Side-chain preferences of a minibinder against a HigA family antidote

The binder covered a largely helical surface of the addiction module HigA family antidote from Novispirillum itersonii. This surface took in a proline-rich loop near the N-terminus, several helices of the protein's body, and a C-terminal helix on which hydrophobic side chains lay among basic ones. The starting design was a minibinder of 65 residues in two helices. All structures and binding outcomes described here were computed, and none was measured.

Target sequence: MTDAIDLPPPAPEHPGTVLRMEYLDPMGLSGNALAMALRVPPPRISELLRGRRGVTADTALRLGRYFGTGPELWMALQAAYDLHQVAPAVKAGITAEVPSAFGDDKATRKAHAKAIRRRLAAFTDAL

Starting binder sequence: SEAEFEAQYQRMRKGLRKLVERYQPQIEKALEEGDLEEAERLLTLFEYYGKIRLRNFRRFLEENQ

Computed backbone of the complex, before any changes:
């Protein structure tokens, strides 16, 4: 048996990839069976799994109910994917032209970096 | 069977370790470069993928104990 679960690259996976790899494959559940269970047309699920359709709030609610995750997981995965799809140059342009309302001073940025390091360490220890 | 349990246990542990190996260096690199927005984005993803895998691992242990 091959290890079908590879880690995603640092870039976020499409929510459909997460659905397939973390839920359907381990459970032996087909996309058609999922669509029937969620009471949605099969193309909604097949296109999601292929990365051709995003997760809407309606789909997130159904997935959240069915898998016991809540809808927020699926919406967060979609949001992360959408933000990643924005080209780095476009993101940099926005940062250059839109000021921070709360400041970019050295002390504020240092505190934020420290908080990120604390969260990283805490979560890594929890794994 | 016991062999199947051990194999799946090791696969899930490896998945968790690989997730750390993939995300931690990238987050540290972003922090070193002062790119706090990228560091935050990567950390958020790491936390979501990690929570998925940890929940699945815990469920696996509960269902086999």
């Amino acid at each position: 048996m091959t290890d079908a679960i590879d880690l995603p690259p640092p870039a976020p996976e499409h929510p459909g990839t997460v659905l397939r790899m973390e839920y359907l494959d381990p459970m032996g559940l087909s996309g058609n069976a999922l669509a029937m269970a969620l009471r949605v047309p099969p193309p909604r699920i097949s296109e999601l799994l292929r990365g051709r359709r995003g997760v809407t709030a309606d789909t997130a609610l159904r997935l959240g109910r069915y898998f016991g995750t809540g809808p927020e997981l699926w919406m967060a995965l979609q949001a992360a994917y959408d933000l990643h799809q924005v080209a780095p140059a476009v993101k940099a342009g926005i940062t250059a032209e839109v000021p921070s309302a709360f400041g970019d001073d050295k002390a504020t940025r240092k505190a934020h970096a420290k908080a990120i390091r604390r969260r990283l360490a805490a979560f890594t220890d929890a794994l | 069977s016991e062999a199947e349990f051990e194999a799946q246990y090791q696969r899930m542990r490896k998945g968790l370790r690989k997730l750390v190996e993939r995300y931690q260096p990238q987050i540290e690199k972003a922090l070193e470069e002062g790119d706090l927005e990228e560091a935050e984005r990567l950390l958020t993803l790491f936390e979501y993928y990690g929570k998925i895998r940890l929940r699945n691992f815990r469920r696996f242990l509960e269902e086999n104990q």

Each step was made on, and compared with, the best design up to that point, called the parent sequence. All mutations were in the binder.

The first step, E40D, shortened a glutamate on the second helix that hydrogen-bonded to target His112 and formed a salt bridge with Arg119. With E40D in place, the binder was predicted to roughly match the parent sequence, which was retained. Asp40 kept both interactions and also touched target Ile116, suggesting that either acid could reach these partners.

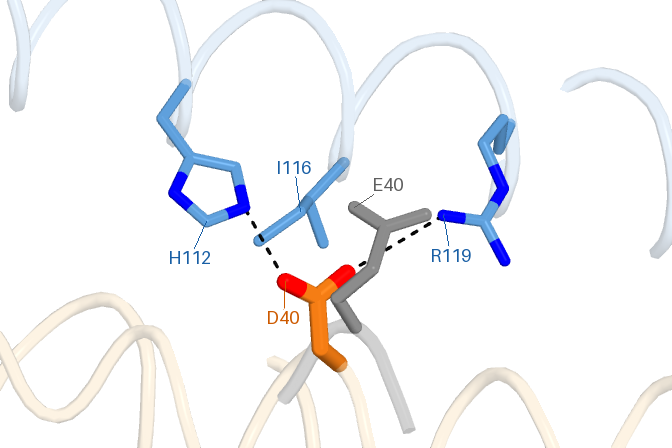
Close-up of E40D with target His112, Ile116 and Arg119, showing the old side chain in gray, the new one in orange and target residues in blue. Dashes in these pictures mark polar contacts in a single prediction; the text follows the consensus of the predictions, so the two can differ.

A39Q+E40S changed the same glutamate along with Ala39, which rested against target Ile116. The prediction for this pair was that binding fell steeply. The variant could not be placed reliably on the target. Crowding by glutamine or loss of the acid could each have been responsible.

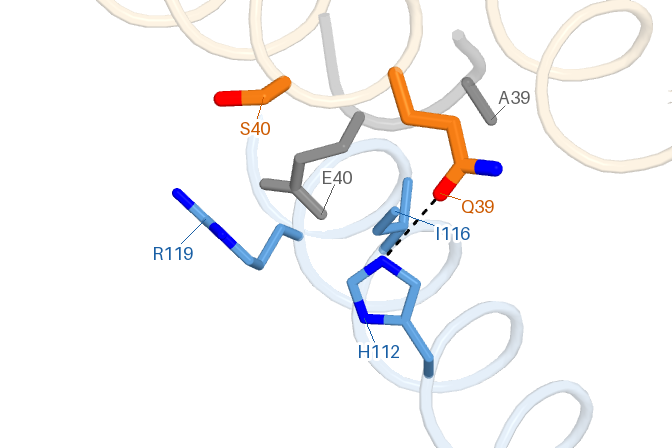
Close-up of A39Q+E40S with target His112, Ile116 and Arg119.

L43W+F46V altered two residues facing the target's C-terminal helix, where Leu43 met Ile116, Arg119 and Leu120, and Phe46 met Leu120, Phe123 and Leu127. The computed consequence was greatly weakened binding, with no dependable structure for the complex. Tryptophan may have overfilled one site, or valine left the other partly empty.

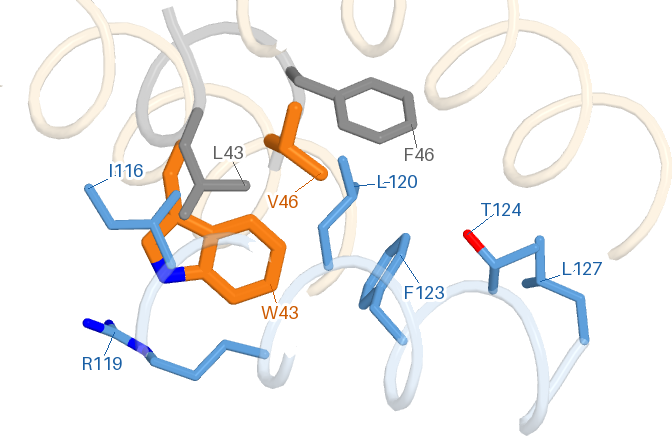
Close-up of L43W+F46V with target Ile116, Arg119, Leu120, Phe123, Thr124 and Leu127.

Y23R+E47R replaced binder Tyr23, which touched target Pro10 and hydrogen-bonded to the backbone of Pro9, and Glu47, which paired with target Arg119 and lay against Phe123. The binder bearing both arginines was modelled as engaging the target far less tightly than the parent sequence, and its position was uncertain. Repulsion between Arg47 and target Arg119 was a plausible cause, although the lost tyrosine could also have mattered.

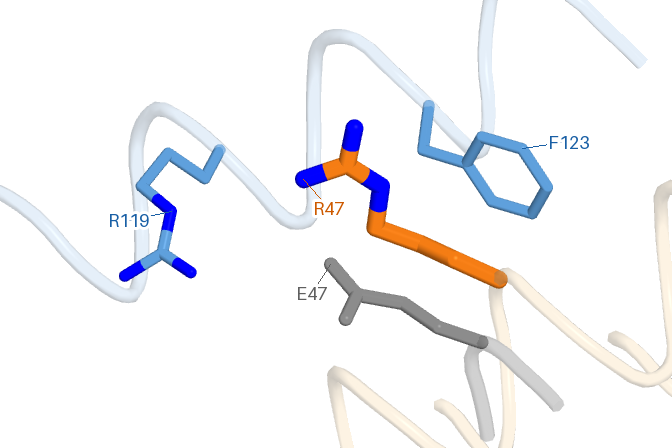
Close-up of E47R with target Arg119 and Phe123.

A39S+L42I made modest changes to Ala39, beside target Ile116, and Leu42, beside target Pro10. In this variant, the predicted association was much weaker than in the parent sequence, and no clear binding arrangement emerged. Serine may have been too polar for its neighbour, or the β-branched isoleucine may have sat poorly in the helix.

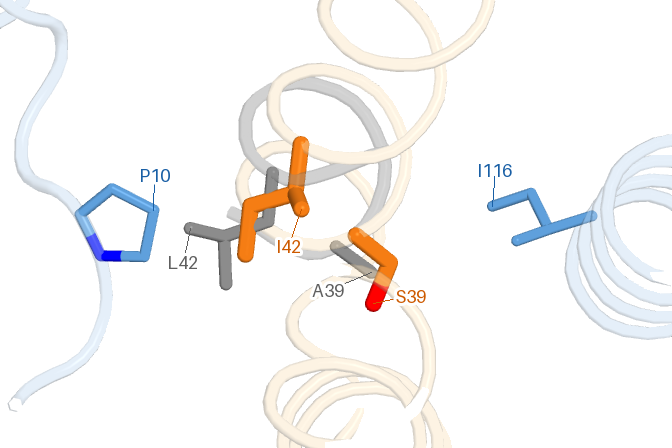
Close-up of A39S+L42I with target Pro10 and Ile116.

Y49R exchanged a second-helix tyrosine that contacted target Pro8 and Val18 and hydrogen-bonded to the backbone of Glu13. The mutation was expected to raise affinity substantially, and the variant became the parent sequence. Arg49 formed salt bridges with target Glu13 and Glu22 while lying against Val18 and Leu73. Arginine probably suited this site because its tip complemented the acids and its aliphatic stem preserved nonpolar contact. Nearby, binder Arg22 traded target Pro10 for a salt bridge with Glu13, Leu45 moved from Pro12 to Ala76, and Arg41 reached Leu83.

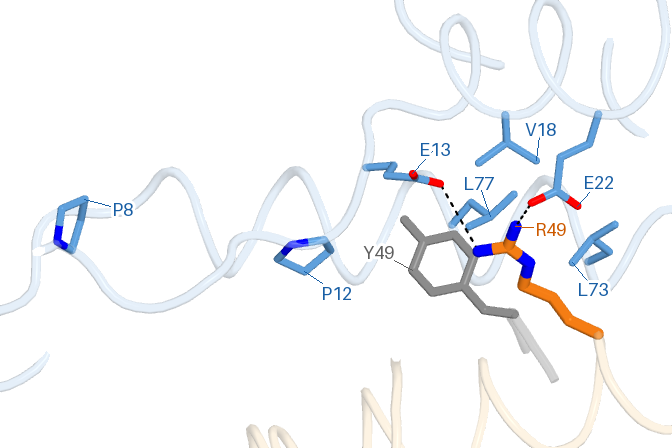
Close-up of Y49R with target Pro8, Pro12, Glu13, Val18, Glu22, Leu73 and Leu77.

A39W placed the largest side chain where alanine had met target Ile116. With it in place, the binder was predicted to underperform the parent sequence by a wide margin, and could not be positioned with confidence. The helices probably approached too closely here to admit an indole ring.

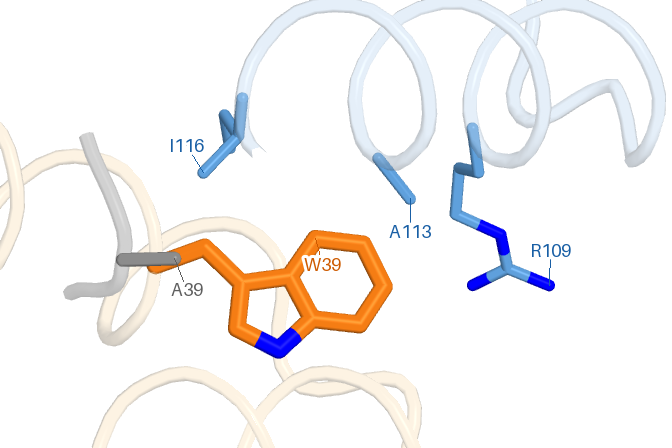
Close-up of A39W with target Arg109, Ala113 and Ile116.

E40K reversed the charge of the glutamate held by target His112 and Arg119. The prediction here was that binding dropped sharply. Lys40 only grazed His112 and Ile116, and both the hydrogen bond and the salt bridge disappeared. Further along the helix, binder Phe46 lost target Leu127 and Lys51 lost Phe123, although Glu28 gained a salt bridge with Arg117. Taken with the tolerated aspartate, this implied that negative charge mattered more than length at position 40.

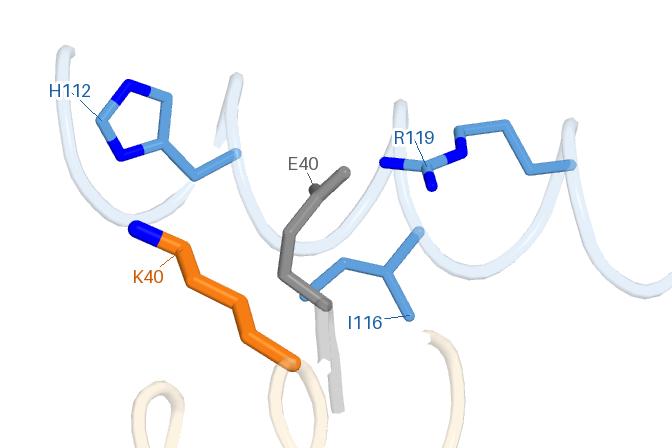
Close-up of E40K with target His112, Ile116 and Arg119.

E38L+K51R changed Glu38, which had only marginal contact with target Pro12 and His84, and Lys51, which lay against target Phe123. The computed consequence was strengthened binding, and both mutations were carried forward. Leu38 settled against Pro12, Arg51 stayed on Phe123, and binder Leu16 gained contact with target Leu127. Leucine offered a plausible nonpolar partner for the proline ring, and arginine can stack on aromatic rings, but their contributions were not separated.

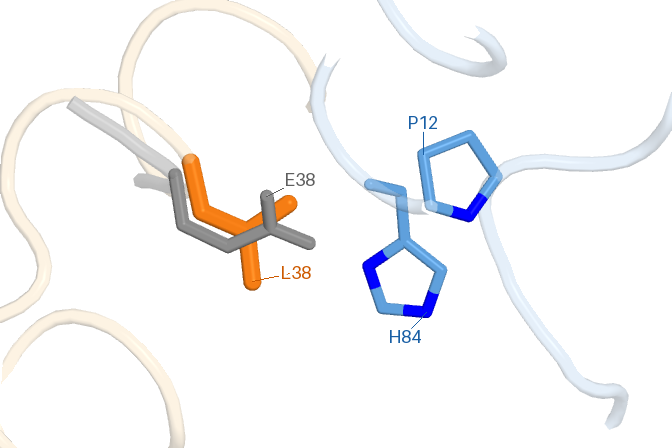
Close-up of E38L with target Pro12 and His84.

I52V removed a methyl group from a second-helix residue that by then contacted target Thr69 and Leu73. The binder bearing I52V was modelled as engaging the target less tightly than the parent sequence. Val52 kept Thr69 but lost Leu73, presumably because it was too short, and a new contact between binder Gln24 and target Leu120 apparently did not compensate.

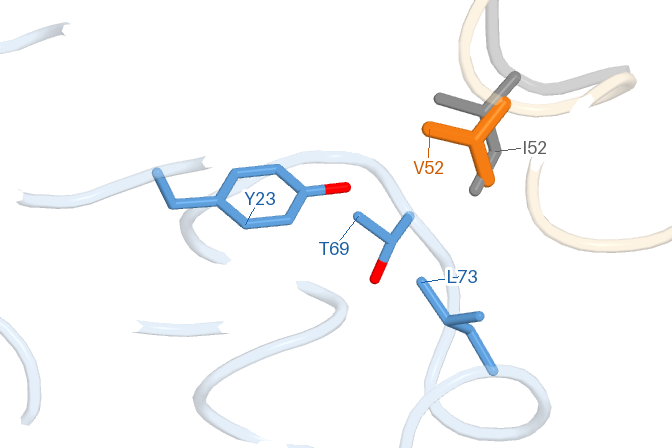
Close-up of I52V with target Tyr23, Thr69 and Leu73.

L36Q+L43Y replaced two leucines along the target's C-terminal helix, the first touching Arg109, His112 and Ala113 and the second Ile116, Arg119 and Leu120. In this variant, the predicted association was far weaker than in the parent sequence, and no trustworthy complex was obtained. Glutamine may have spoiled a nonpolar contact, or tyrosine may have been too bulky, as tryptophan perhaps was earlier.

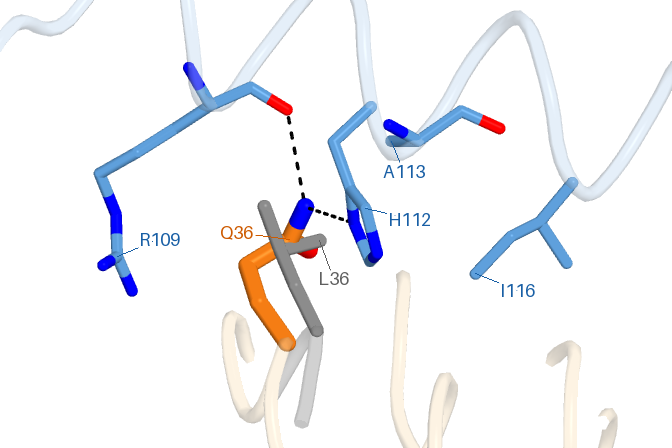
Close-up of L36Q with target Arg109, His112, Ala113 and Ile116.

I52S put a small polar residue in place of the isoleucine against target Thr69 and Leu73. It was expected to lower affinity. Ser52 hydrogen-bonded to target Tyr23 but gave up both original contacts. As with valine, the likely cost was the loss of hydrophobic reach to Leu73, which the hydrogen bond did not appear to repay.

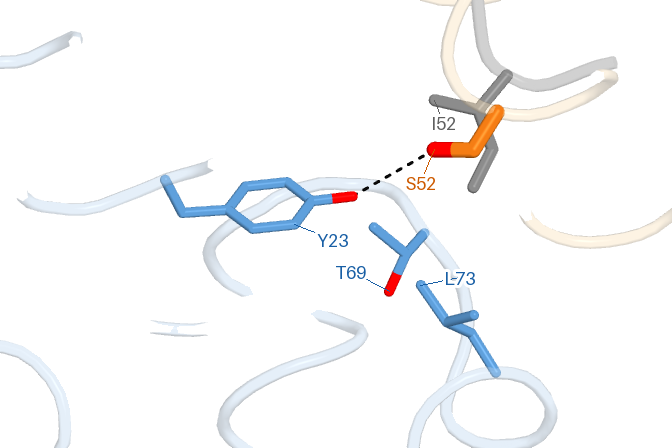
Close-up of I52S with target Tyr23, Thr69 and Leu73.

P25G+R41A replaced Pro25, a first-helix residue with no consistent target contact, and Arg41, which touched target Ala80 and Leu83 and lay near Lys91. With these mutations in place, the binder was predicted to outbind the parent sequence, and it became the new parent. Ala41 retained contact with Ala80, and Gly25 just brushed target Pro9. On the first helix, Arg22, Gln24 and Gln26 gained contacts with target Pro10, Leu120 and Pro12, respectively. Relief of repulsion from Lys91 may have helped, as may a resettling of the helix without its proline, but neither mutation was tested alone.

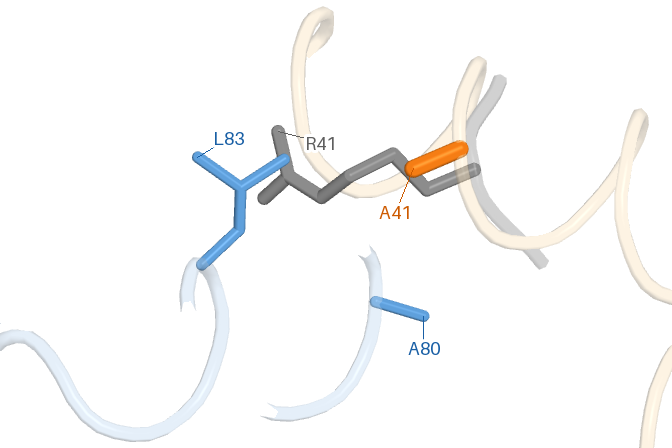
Close-up of R41A with target Ala80 and Leu83.

I27V trimmed a first-helix residue resting on target Leu120. The prediction was that binding stayed about level, and the parent sequence was kept. Val27 still reached Leu120, although binder Gln24 no longer did, so a slightly smaller hydrophobic residue seemed sufficient.

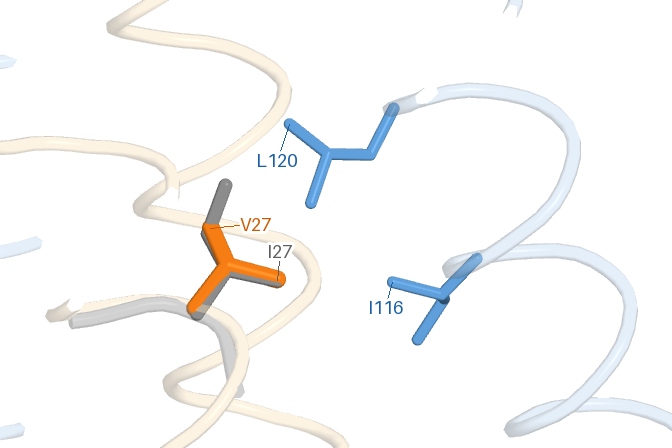
Close-up of I27V with target Ile116 and Leu120.

G25A+I27D changed the glycine near target Pro9 and the isoleucine on target Leu120. The computed consequence was severely weakened binding, and the placement of the binder became unreliable. A carboxylate pressed against leucine would be costly and seemed the likelier cause, but an effect of Ala25 could not be excluded.

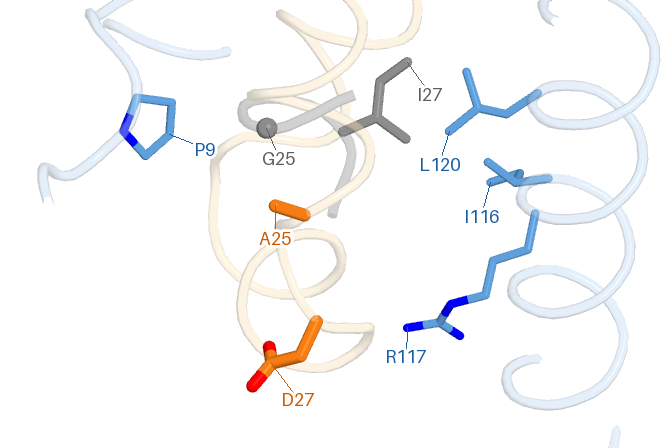
Close-up of G25A+I27D, laid onto the earlier design's pose, with target Pro9, Ile116, Arg117 and Leu120.

R22Y+R49V removed binder Arg22, which touched target Pro10 and Glu13, and Arg49, which bridged target Glu13 and Glu22 and met Val18 and Leu73. The binder bearing this pair was modelled as engaging the target less tightly than the parent sequence. Tyr22 lay along the target loop from Pro8 to Ala11 and hydrogen-bonded to the Ala11 backbone, while binder Gln26 and Lys29 lost their contacts with that loop. Val49 kept only a faint contact with Leu73. Loss of the salt bridges probably contributed, in keeping with Y49R, although the tyrosine's own effect remained unknown.

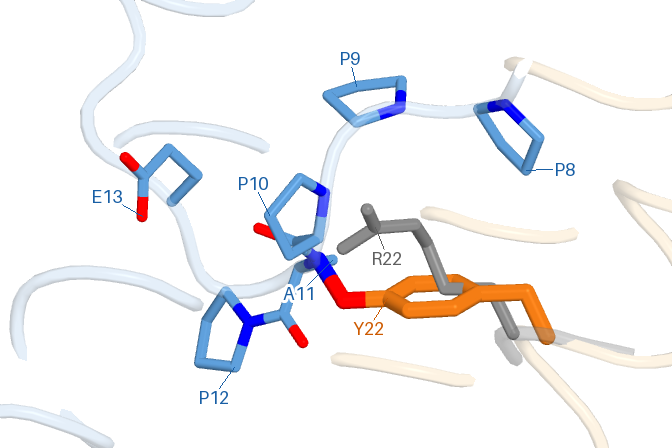
Close-up of R22Y with target Pro8, Pro9, Pro10, Ala11, Pro12 and Glu13.

The best design overall therefore carried P25G+E38L+R41A+Y49R+K51R. It was predicted to bind far better than the starting design, and its interface was modelled with confidence.

Final binder sequence: SEAEFEAQYQRMRKGLRKLVERYQGQIEKALEEGDLELAEALLTLFEYRGRIRLRNFRRFLEENQ

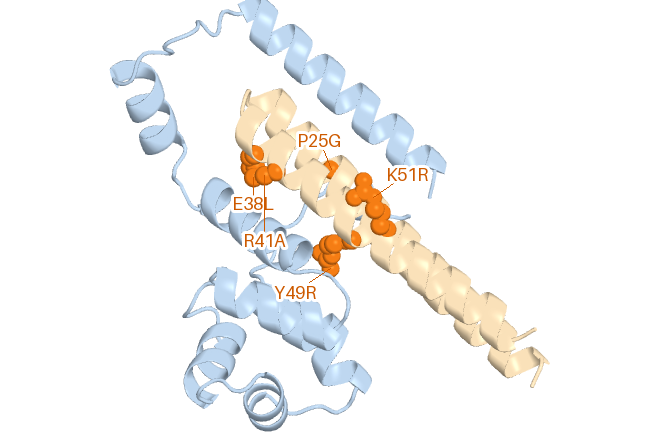
The whole final complex, with the target in pale blue, the binder in pale orange and the side chains that differ from the start as orange spheres.

Against the target's C-terminal helix, the predictions favored a hydrophobic face bordered by acids. Binder Ile27, Leu31, Leu36, Ala39, Leu43 and Phe46 covered the stretch from target Arg109 to Leu127, while Glu28, Glu37, Glu40 and Glu47 paired with its arginines. Position 40 accepted either acid, and position 27 accepted valine. Lysine at 40 and tryptophan at 39 were clearly disfavored. Paired mutations also cautioned, less directly, against polar residues at 27, 36 and 39, aromatics at 43, a small residue at 46 and positive charge at 47.

On the rest of the surface, the predictions favored arginine at binder position 49, between target Glu13 and Glu22, and a hydrophobic residue at 52 long enough to reach Leu73, where valine and serine fell short. Leucine at 38 with arginine at 51, and glycine at 25 with alanine at 41, were favored as pairs. The preferred charge thus depended on location, being positive at the target's acidic patch and negative along its basic helix.